Nanobody substitutions against a UPF0033 domain-containing protein

The target was a UPF0033 domain-containing protein from Bacillota.

Target sequence: MVDARGFSCPMPVVMTKKEIEKTKAAQLEVMVDNKVSVENITRFAQNIGYSVEVVKEGEDFKLKLKK

Starting nanobody, numbered sequentially rather than by an antibody scheme: QVQLVESGGGMVQPGGSLRLSCAASGFTFSDSADSWVRRAPGKGPEWVSTIYDDIGFTSYAESVEGRFTISRDNAKNTLYLQMNSLKPEDTALYYCAKYRLLSERKFDVYWGQGTQVTVSS

This is the structural model for those sequences.
């Protein structure tokens, strides 16, 4: 789980990348609060082999990354 | 200690091109992302582009996608921004920035002094 709410580019991608490197997880959830971060994390995750499901939770977004 | 120095700004006509450089010292690439951020007159900072060095991933703001290209030369420890098809709206002070995550939700950001880009006919 990465909570990147309150951060803007490039930090949500940086935080997600760091967690993936640390855990080597096949599944990861990421919380963000802006569409640019949704787009950037999605493109990043897909580039390294994850599928991405986006769930809107109020004003926030939850990204579910799965290999 | 991280130090960043931008160069390559100047005056150019609409449709023209410029290449910005940012020379860096005092850091390692493994813990950082490198960005270009611009500040137009009377406006706050606007994120332009980022390169994530260890995976080759790049991202761009919608307003510059297809026109700007971020790149990095590891041998020279230098970040670049190739700006093509420049528009008056691109007029701004351009900064390079380096972000380093310190903990779960804490990071440092390092800025250069900026290089001025002015696009006018």
């Amino acid at each position: 789980m990465v909570d990147a709410r309150g951060f803007s580019c490039p930090m949500p991608v940086v935080m997600t990348k760091k967690e993936i490197e640390k855990t080597k997880a096949a599944q990861l959830e990421v919380m963000v609060d802006n569409k640019v971060s949704v787009e950037n994390i999605t493109r990043f995750a897909q580039n390294i082999g994850y599928s991405v499901e986006v769930v809107k939770e109020g004003e926030d977004f939850k990204l579910k990354l799965k290999k | 200690q991280v130090q960043l120095v931008e160069s390559g700004g100047g005056m150019v006509q609409p449709g023209g091109s410029l290449r910005l450089s940012c020379a860096a010292s005092g850091f390692t690439f493994s813990d950082s992302a490198d960005s270009w951020v611009r500040r137009a007159p009377g406006k706050g900072p606007e994120w332009v582009s980022t390169i994530y060095d260890d995976i080759g991933f790049t991202s761009y703001a919608e307003s510059v996608e297809g026109r700007f290209t971020i790149s990095r030369d590891n041998a020279k420890n230098t970040l670049y921004l190739q700006m093509n098809s420049l528009k008056p709206e691109d007029t701004a002070l351009y900064y390079c920035a380096k972000y380093r995550l310190l903990s779960e939700r804490k990071f440092d950001v390092y800025w250069g002094q900026g290089t001025q880009v002015t696009v006018s006919s």

All structures and binding changes described here were computed predictions, not experimental observations.

1. The first variant was L101->M + D108->I, in the binder's CDR3. L101 lay against target M15 and K18, while D108 had no stable contact. In short, binding was predicted to be about unchanged, and the starting nanobody remained the working design. M101 touched target M11, V14 and K18, and binder D31 lost its salt bridge to K18. Either hydrophobic side chain apparently suited position 101.

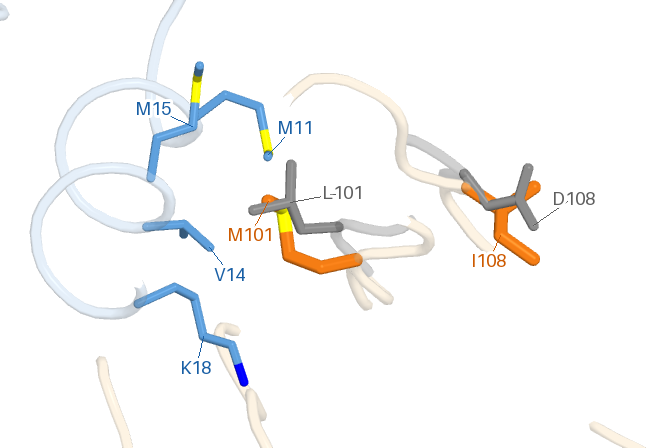
L101->M + D108->I, with old side chains in gray, new ones in orange, and target M11, V14, M15 and K18 in blue. Here and below, any dashes link polar atoms that lie close in one sampled model; the text goes by what most predictions agree on, which may be fewer bonds.

2. S59->R + Y99->L replaced a CDR2 serine that grazed target N40 and R43 and a CDR3 tyrosine resting on target P10 and M11. The predicted consequence was weakened binding. L99 kept both partners, and R59 hydrogen-bonded to target N40 but sat close to R43. Repulsion between the arginines, or loss of the aromatic ring, may have outweighed the new bond.

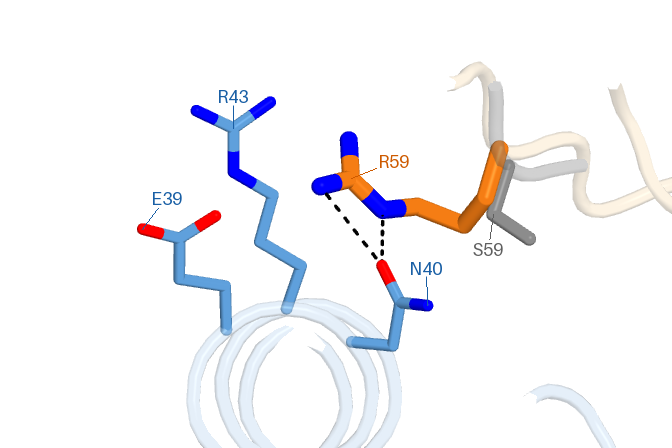
S59->R beside target E39, N40 and R43.

3. D54->Y + F57->I + S59->I altered CDR2. D54 formed a salt bridge with target K17, F57 leaned on target R43 and F44, and S59 brushed N40 and R43. Predicted binding moved downward. The variant could not be placed reliably, so no contacts were available to explain the decline.

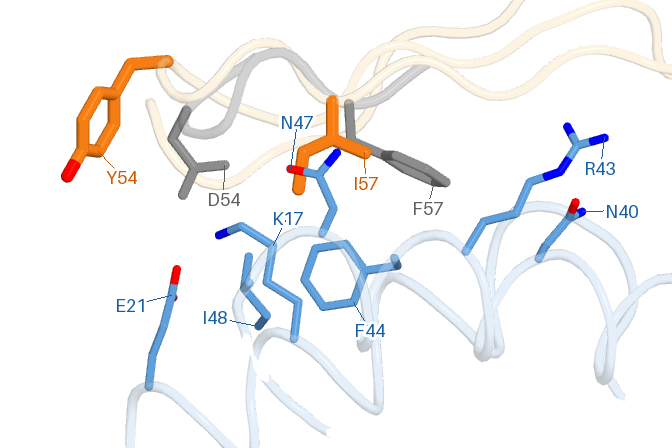
F57->I + D54->Y among target K17, E21, R43 and F44.

4. T50->W + Y52->I + S59->Y also changed CDR2, where T50 touched target P10, Y52 covered P10, V13 and V14, and S59 skimmed N40 and R43. Modelled affinity seemed to stay about where it was. W50 spread across target C9, P10, V13 and N40, I52 met V13, V14 and K17, and Y59 met N40. The large tryptophan may have compensated for the ring removed at position 52.

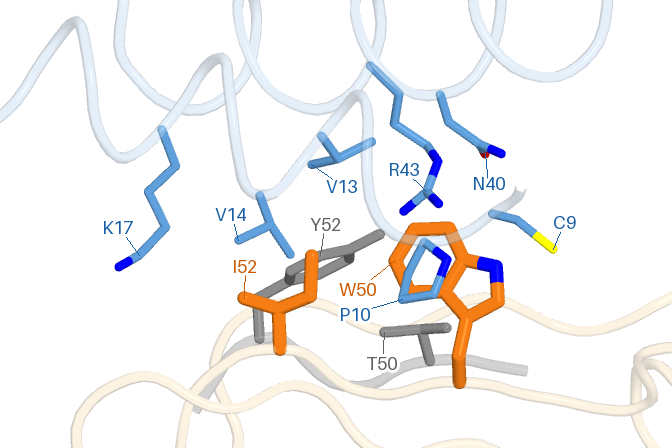
Y52->I + T50->W with target C9, P10, V13, V14, K17 and N40.

5. T50->L + Y52->W + S59->W revisited the two binder residues on target P10 and the serine near target N40 and R43. The short version was a prediction of worse binding. No dependable model of the complex emerged, leaving crowding by the tryptophans only a conjecture.

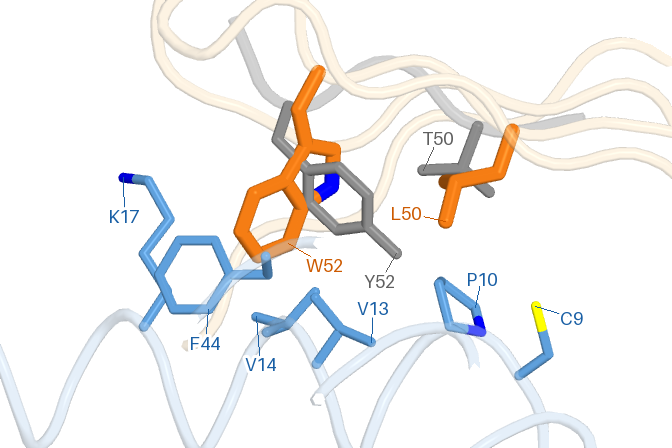
Y52->W + T50->L near target P10, V13 and V14.

6. G56->D + F107->Y changed a CDR2 glycine without a lasting contact and a CDR3 ring lying on target F7 and M11. The computed consequence was strengthened binding, and this became the working design. Y107 kept the same partners, D56 had no steady one, and binder framework residue W47 gained target V36. These small changes did not reveal which substitution helped.

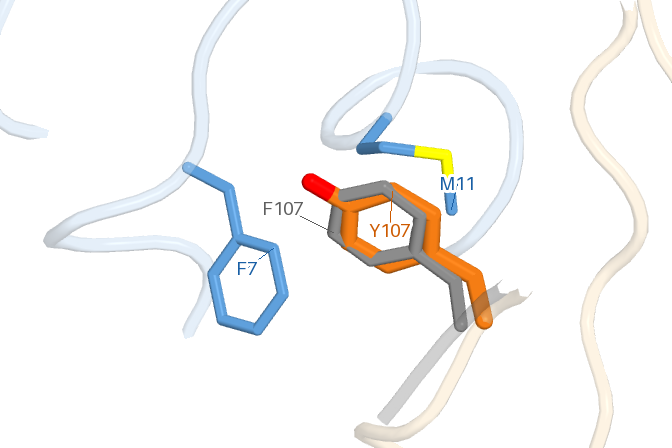
F107->Y against target F7 and M11.

7. In T50->K + R105->K, the threonine had touched target P10, while the CDR3 arginine had rested on target F7 and hydrogen-bonded to the D3 backbone. Predicted binding went sharply downward. The new arrangement was uncertain. Burying a charge beside proline could have been costly, as could losing arginine's flat, hydrogen-bonding guanidinium group.

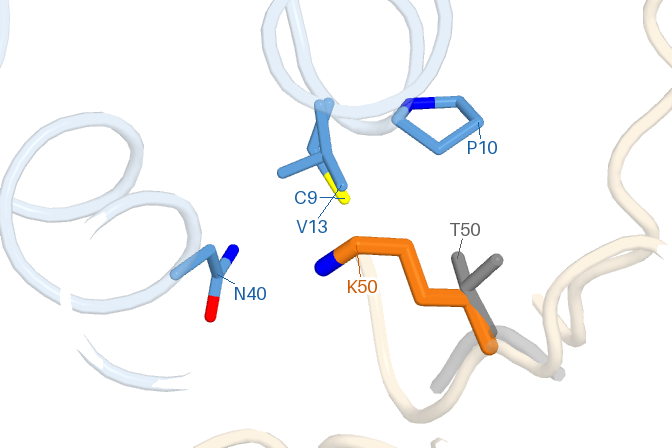
T50->K near target C9, P10, V13 and N40.

8. Y52->F + S59->H removed the hydroxyl from the ring on target P10, V13 and V14 and enlarged the serine near target N40 and R43. This appeared to leave predicted affinity far lower. F52 traded target P10 for K17, binder A33 also lost P10, and H59 reached target V13 and N40. Thinner coverage of P10, with no W50 to compensate, was one plausible cause.

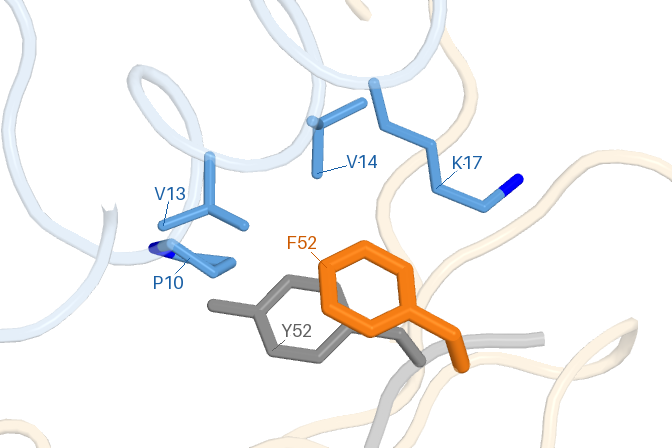
Y52->F with target P10, V13, V14 and K17.

9. A33->L + Y52->I changed a CDR1 alanine on target P10 and the tyrosine on target P10, V13 and V14. Put briefly, much worse binding was expected. The model gave no trustworthy placement. Since I52 had been tolerated in variant 4, crowding at position 33 or the absence of W50 may have mattered.

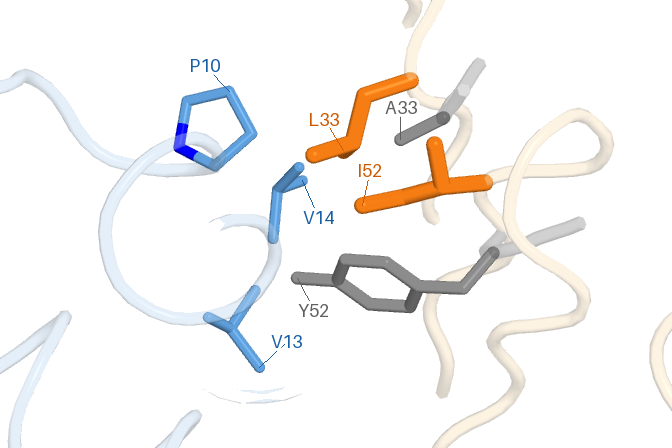
Y52->I + A33->L around target P10, V13 and V14.

10. L101->M + Y107->M replaced the leucine then touching target V14 and K18 and the tyrosine on target F7 and M11. Weaker binding was the modelled consequence. M101 added target M15, whereas M107 kept only M11. Because M101 had been tolerated in variant 1, the lost aromatic contact with target F7 was the likelier cause.

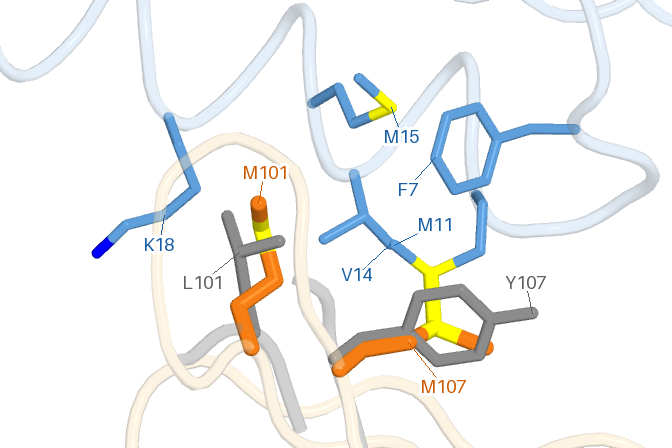
L101->M + Y107->M beside target F7, M11, V14, M15 and K18.

11. D54->E + F57->Y lengthened an aspartate that now only grazed target K17 and added a hydroxyl to the ring on target R43 and F44. Predicted binding moved in neither direction to speak of, and the working design was kept. Y57 retained both partners, adding target N47 and a hydrogen bond to the F44 backbone. E54 approached target E21, so repulsion may have offset any gain.

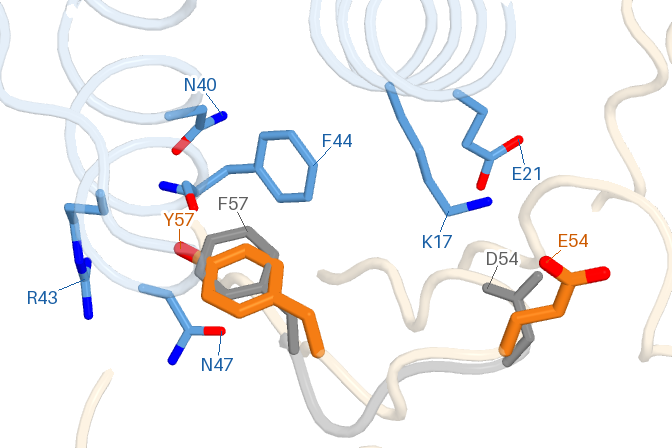
F57->Y + D54->E with target K17, E21, R43, F44 and N47.

12. A33->T + Y52->R + R105->N altered two binder residues on target P10 and the arginine holding target D3 and F7. Computed affinity came out far lower. No reliable geometry was obtained, but a charge on the nonpolar patch and a shorter reach at position 105 were plausible liabilities.

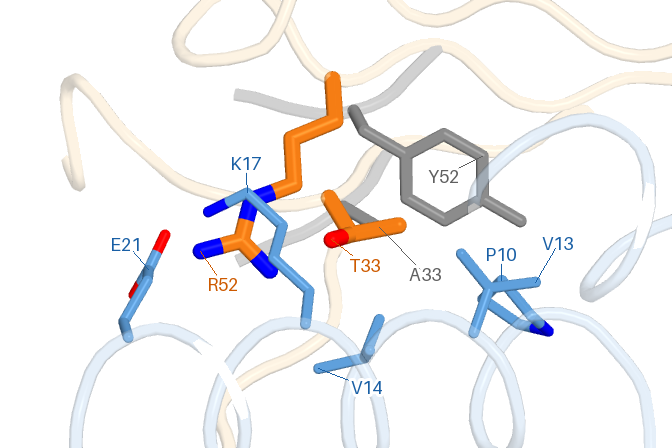
Y52->R + A33->T, laid onto the earlier design's pose, near target P10, V13, V14, K17 and E21.

13. F57->E + S59->L replaced the ring on target R43 and F44 and the serine bordering target N40 and R43. The prediction, in short, was much worse binding. E57 made only a hydrogen bond to target N47, L59 pressed against N40 and R43, and binder E104 lost its salt bridge to target K22. Glutamate was probably a poor replacement for a broad nonpolar ring.

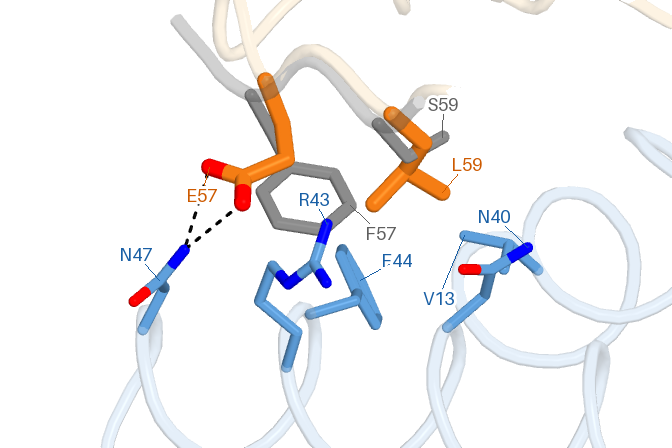
F57->E + S59->L beside target N40, R43, F44 and N47.

14. A33->W + I55->E + L101->F involved all three CDRs. A33 had touched target P10, I55 target K17 and F44, and L101 target V14 and K18. The expected consequence was greatly weakened binding. The complex could not be modelled with confidence, although tryptophan may have been too bulky for the alanine's place.

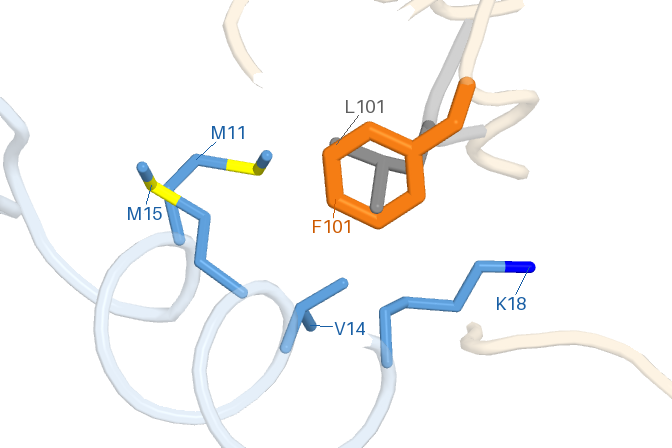
L101->F near target M11, V14, M15 and K18.

15. F57->Q + S59->T + E104->D changed the two CDR2 residues beside target R43 and the CDR3 glutamate paired with target K22. The direction of predicted binding was downward. Q57 touched target F44 and N47 and hydrogen-bonded to the F44 backbone, but neither it nor T59 held R43. The shorter D104 lost the salt bridge. Either loss could have contributed.

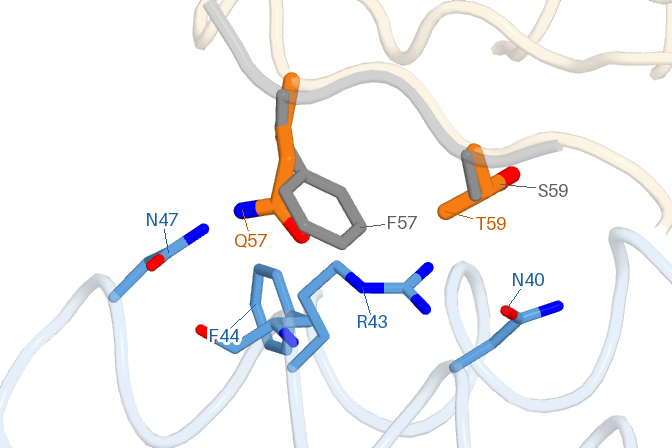
F57->Q + S59->T with target N40, R43, F44 and N47.

16. F57->E + R105->Y replaced the phenylalanine on target R43 and F44 and the arginine on target D3 and F7. It seemed to leave modelled affinity much lower. E57 engaged only target N47, while Y105 lay on target F7 and M15 without the backbone hydrogen bond. As in variant 13, losing the ring at position 57 probably played a part.

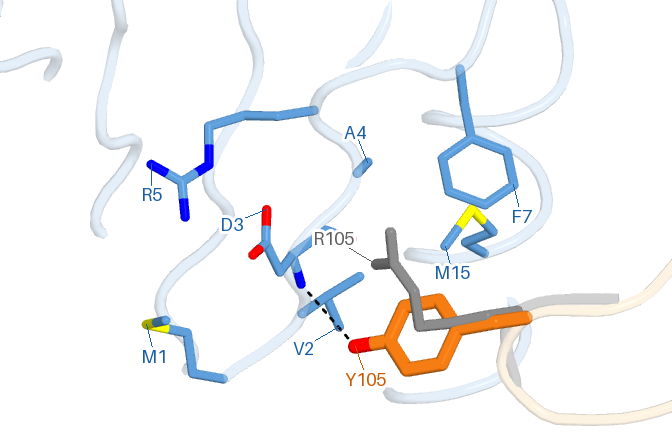
R105->Y beside target D3, R5, F7 and M15.

17. S59->Y + Y99->F + R105->Q changed the serine near target N40 and R43, the tyrosine on target P10 and M11, and the arginine on target D3 and F7. In brief, binding was predicted to be far worse. Y59 hydrogen-bonded to the target backbone at N40 and F44, and F99 kept its partners, but Q105 scarcely reached D3 and F7. Losing the arginine was the likeliest explanation, though it was not tested alone.

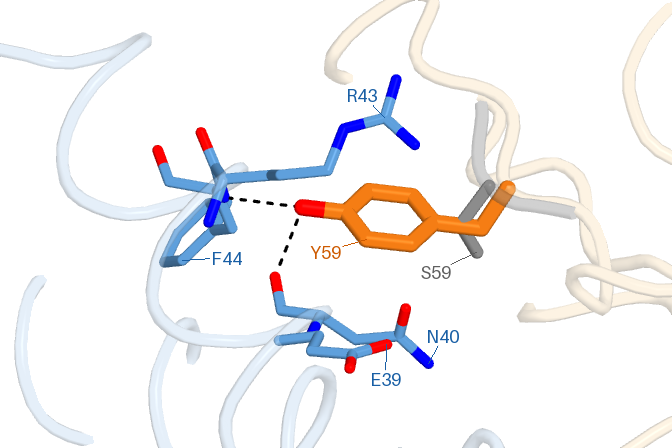
S59->Y with target E39, N40, R43 and F44.

18. In D53->P + I55->V + D108->E, D53 had lightly touched target K17, I55 had rested on K17 and F44, and D108 had no regular partner. The predicted consequence was greatly strengthened binding, and this became the working design. The P53 backbone hydrogen-bonded to target K17, V55 kept both contacts, and E108 stayed unengaged. The backbone of binder D56 also bonded to target N47. Proline may have held CDR2 in a favorable shape, but its effect was not isolated.

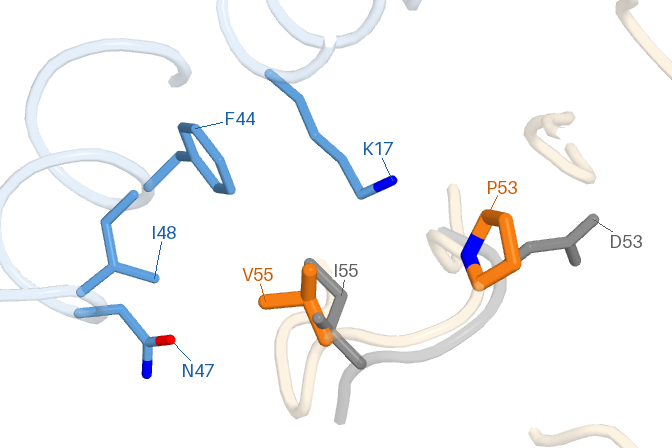
I55->V + D53->P near target K17, F44, N47 and I48.

19. D54->G + V55->D replaced an aspartate now without steady contact and the valine on target K17 and F44. Predicted binding moved upward, and both substitutions were kept. Neither new residue held the target, but binder D56 exchanged its bond to target N47 for a salt bridge with K17. Binder F57 gained target V13, and L101 gained target M11. Glycine's flexibility may have let the loop settle differently.

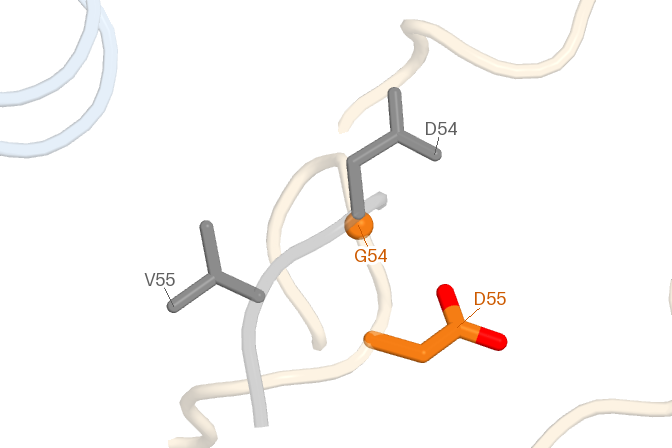
V55->D + D54->G, with the old binder laid onto the new pose and no target residue close enough to draw.

The best design was variant 19, confidently modelled and predicted to bind far better than the start. It carried D53->P + D54->G + I55->D + G56->D + F107->Y + D108->E.

Final sequence: QVQLVESGGGMVQPGGSLRLSCAASGFTFSDSADSWVRRAPGKGPEWVSTIYPGDDFTSYAESVEGRFTISRDNAKNTLYLQMNSLKPEDTALYYCAKYRLLSERKYEVYWGQGTQVTVSS

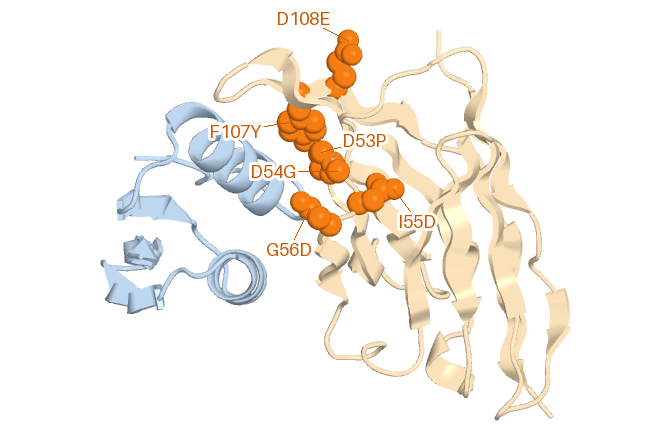
The whole final complex, with the target pale blue, the binder pale orange and side chains that differ from the start as orange spheres.

The predictions favored aromatic and hydrophobic cover for the target's nonpolar surface: binder W47 on target C9 and V36, T50 on P10, Y52 on P10, V13 and V14, Y99 on P10 and M11, and leucine or methionine at 101 near V14. They also favored rings at binder position 57, against target R43 and F44, and at 107, against target F7 and M11. Around this core, binder R105 bonded to the target backbone at D3 and R5, while binder E104 and E65 paired with target K22 and R43, respectively. Every predicted gain included a change within binder positions 53 to 56, which finally held target K17 through the P53 backbone and the D56 carboxylate.

The predictions disfavored variants with larger residues at binder position 33, positive charges at 50, 52 or 59, nonaromatic residues at 57, 99 or 107, or a replacement for R105. Because substitutions always came in combination, these preferences for individual positions remained inferences.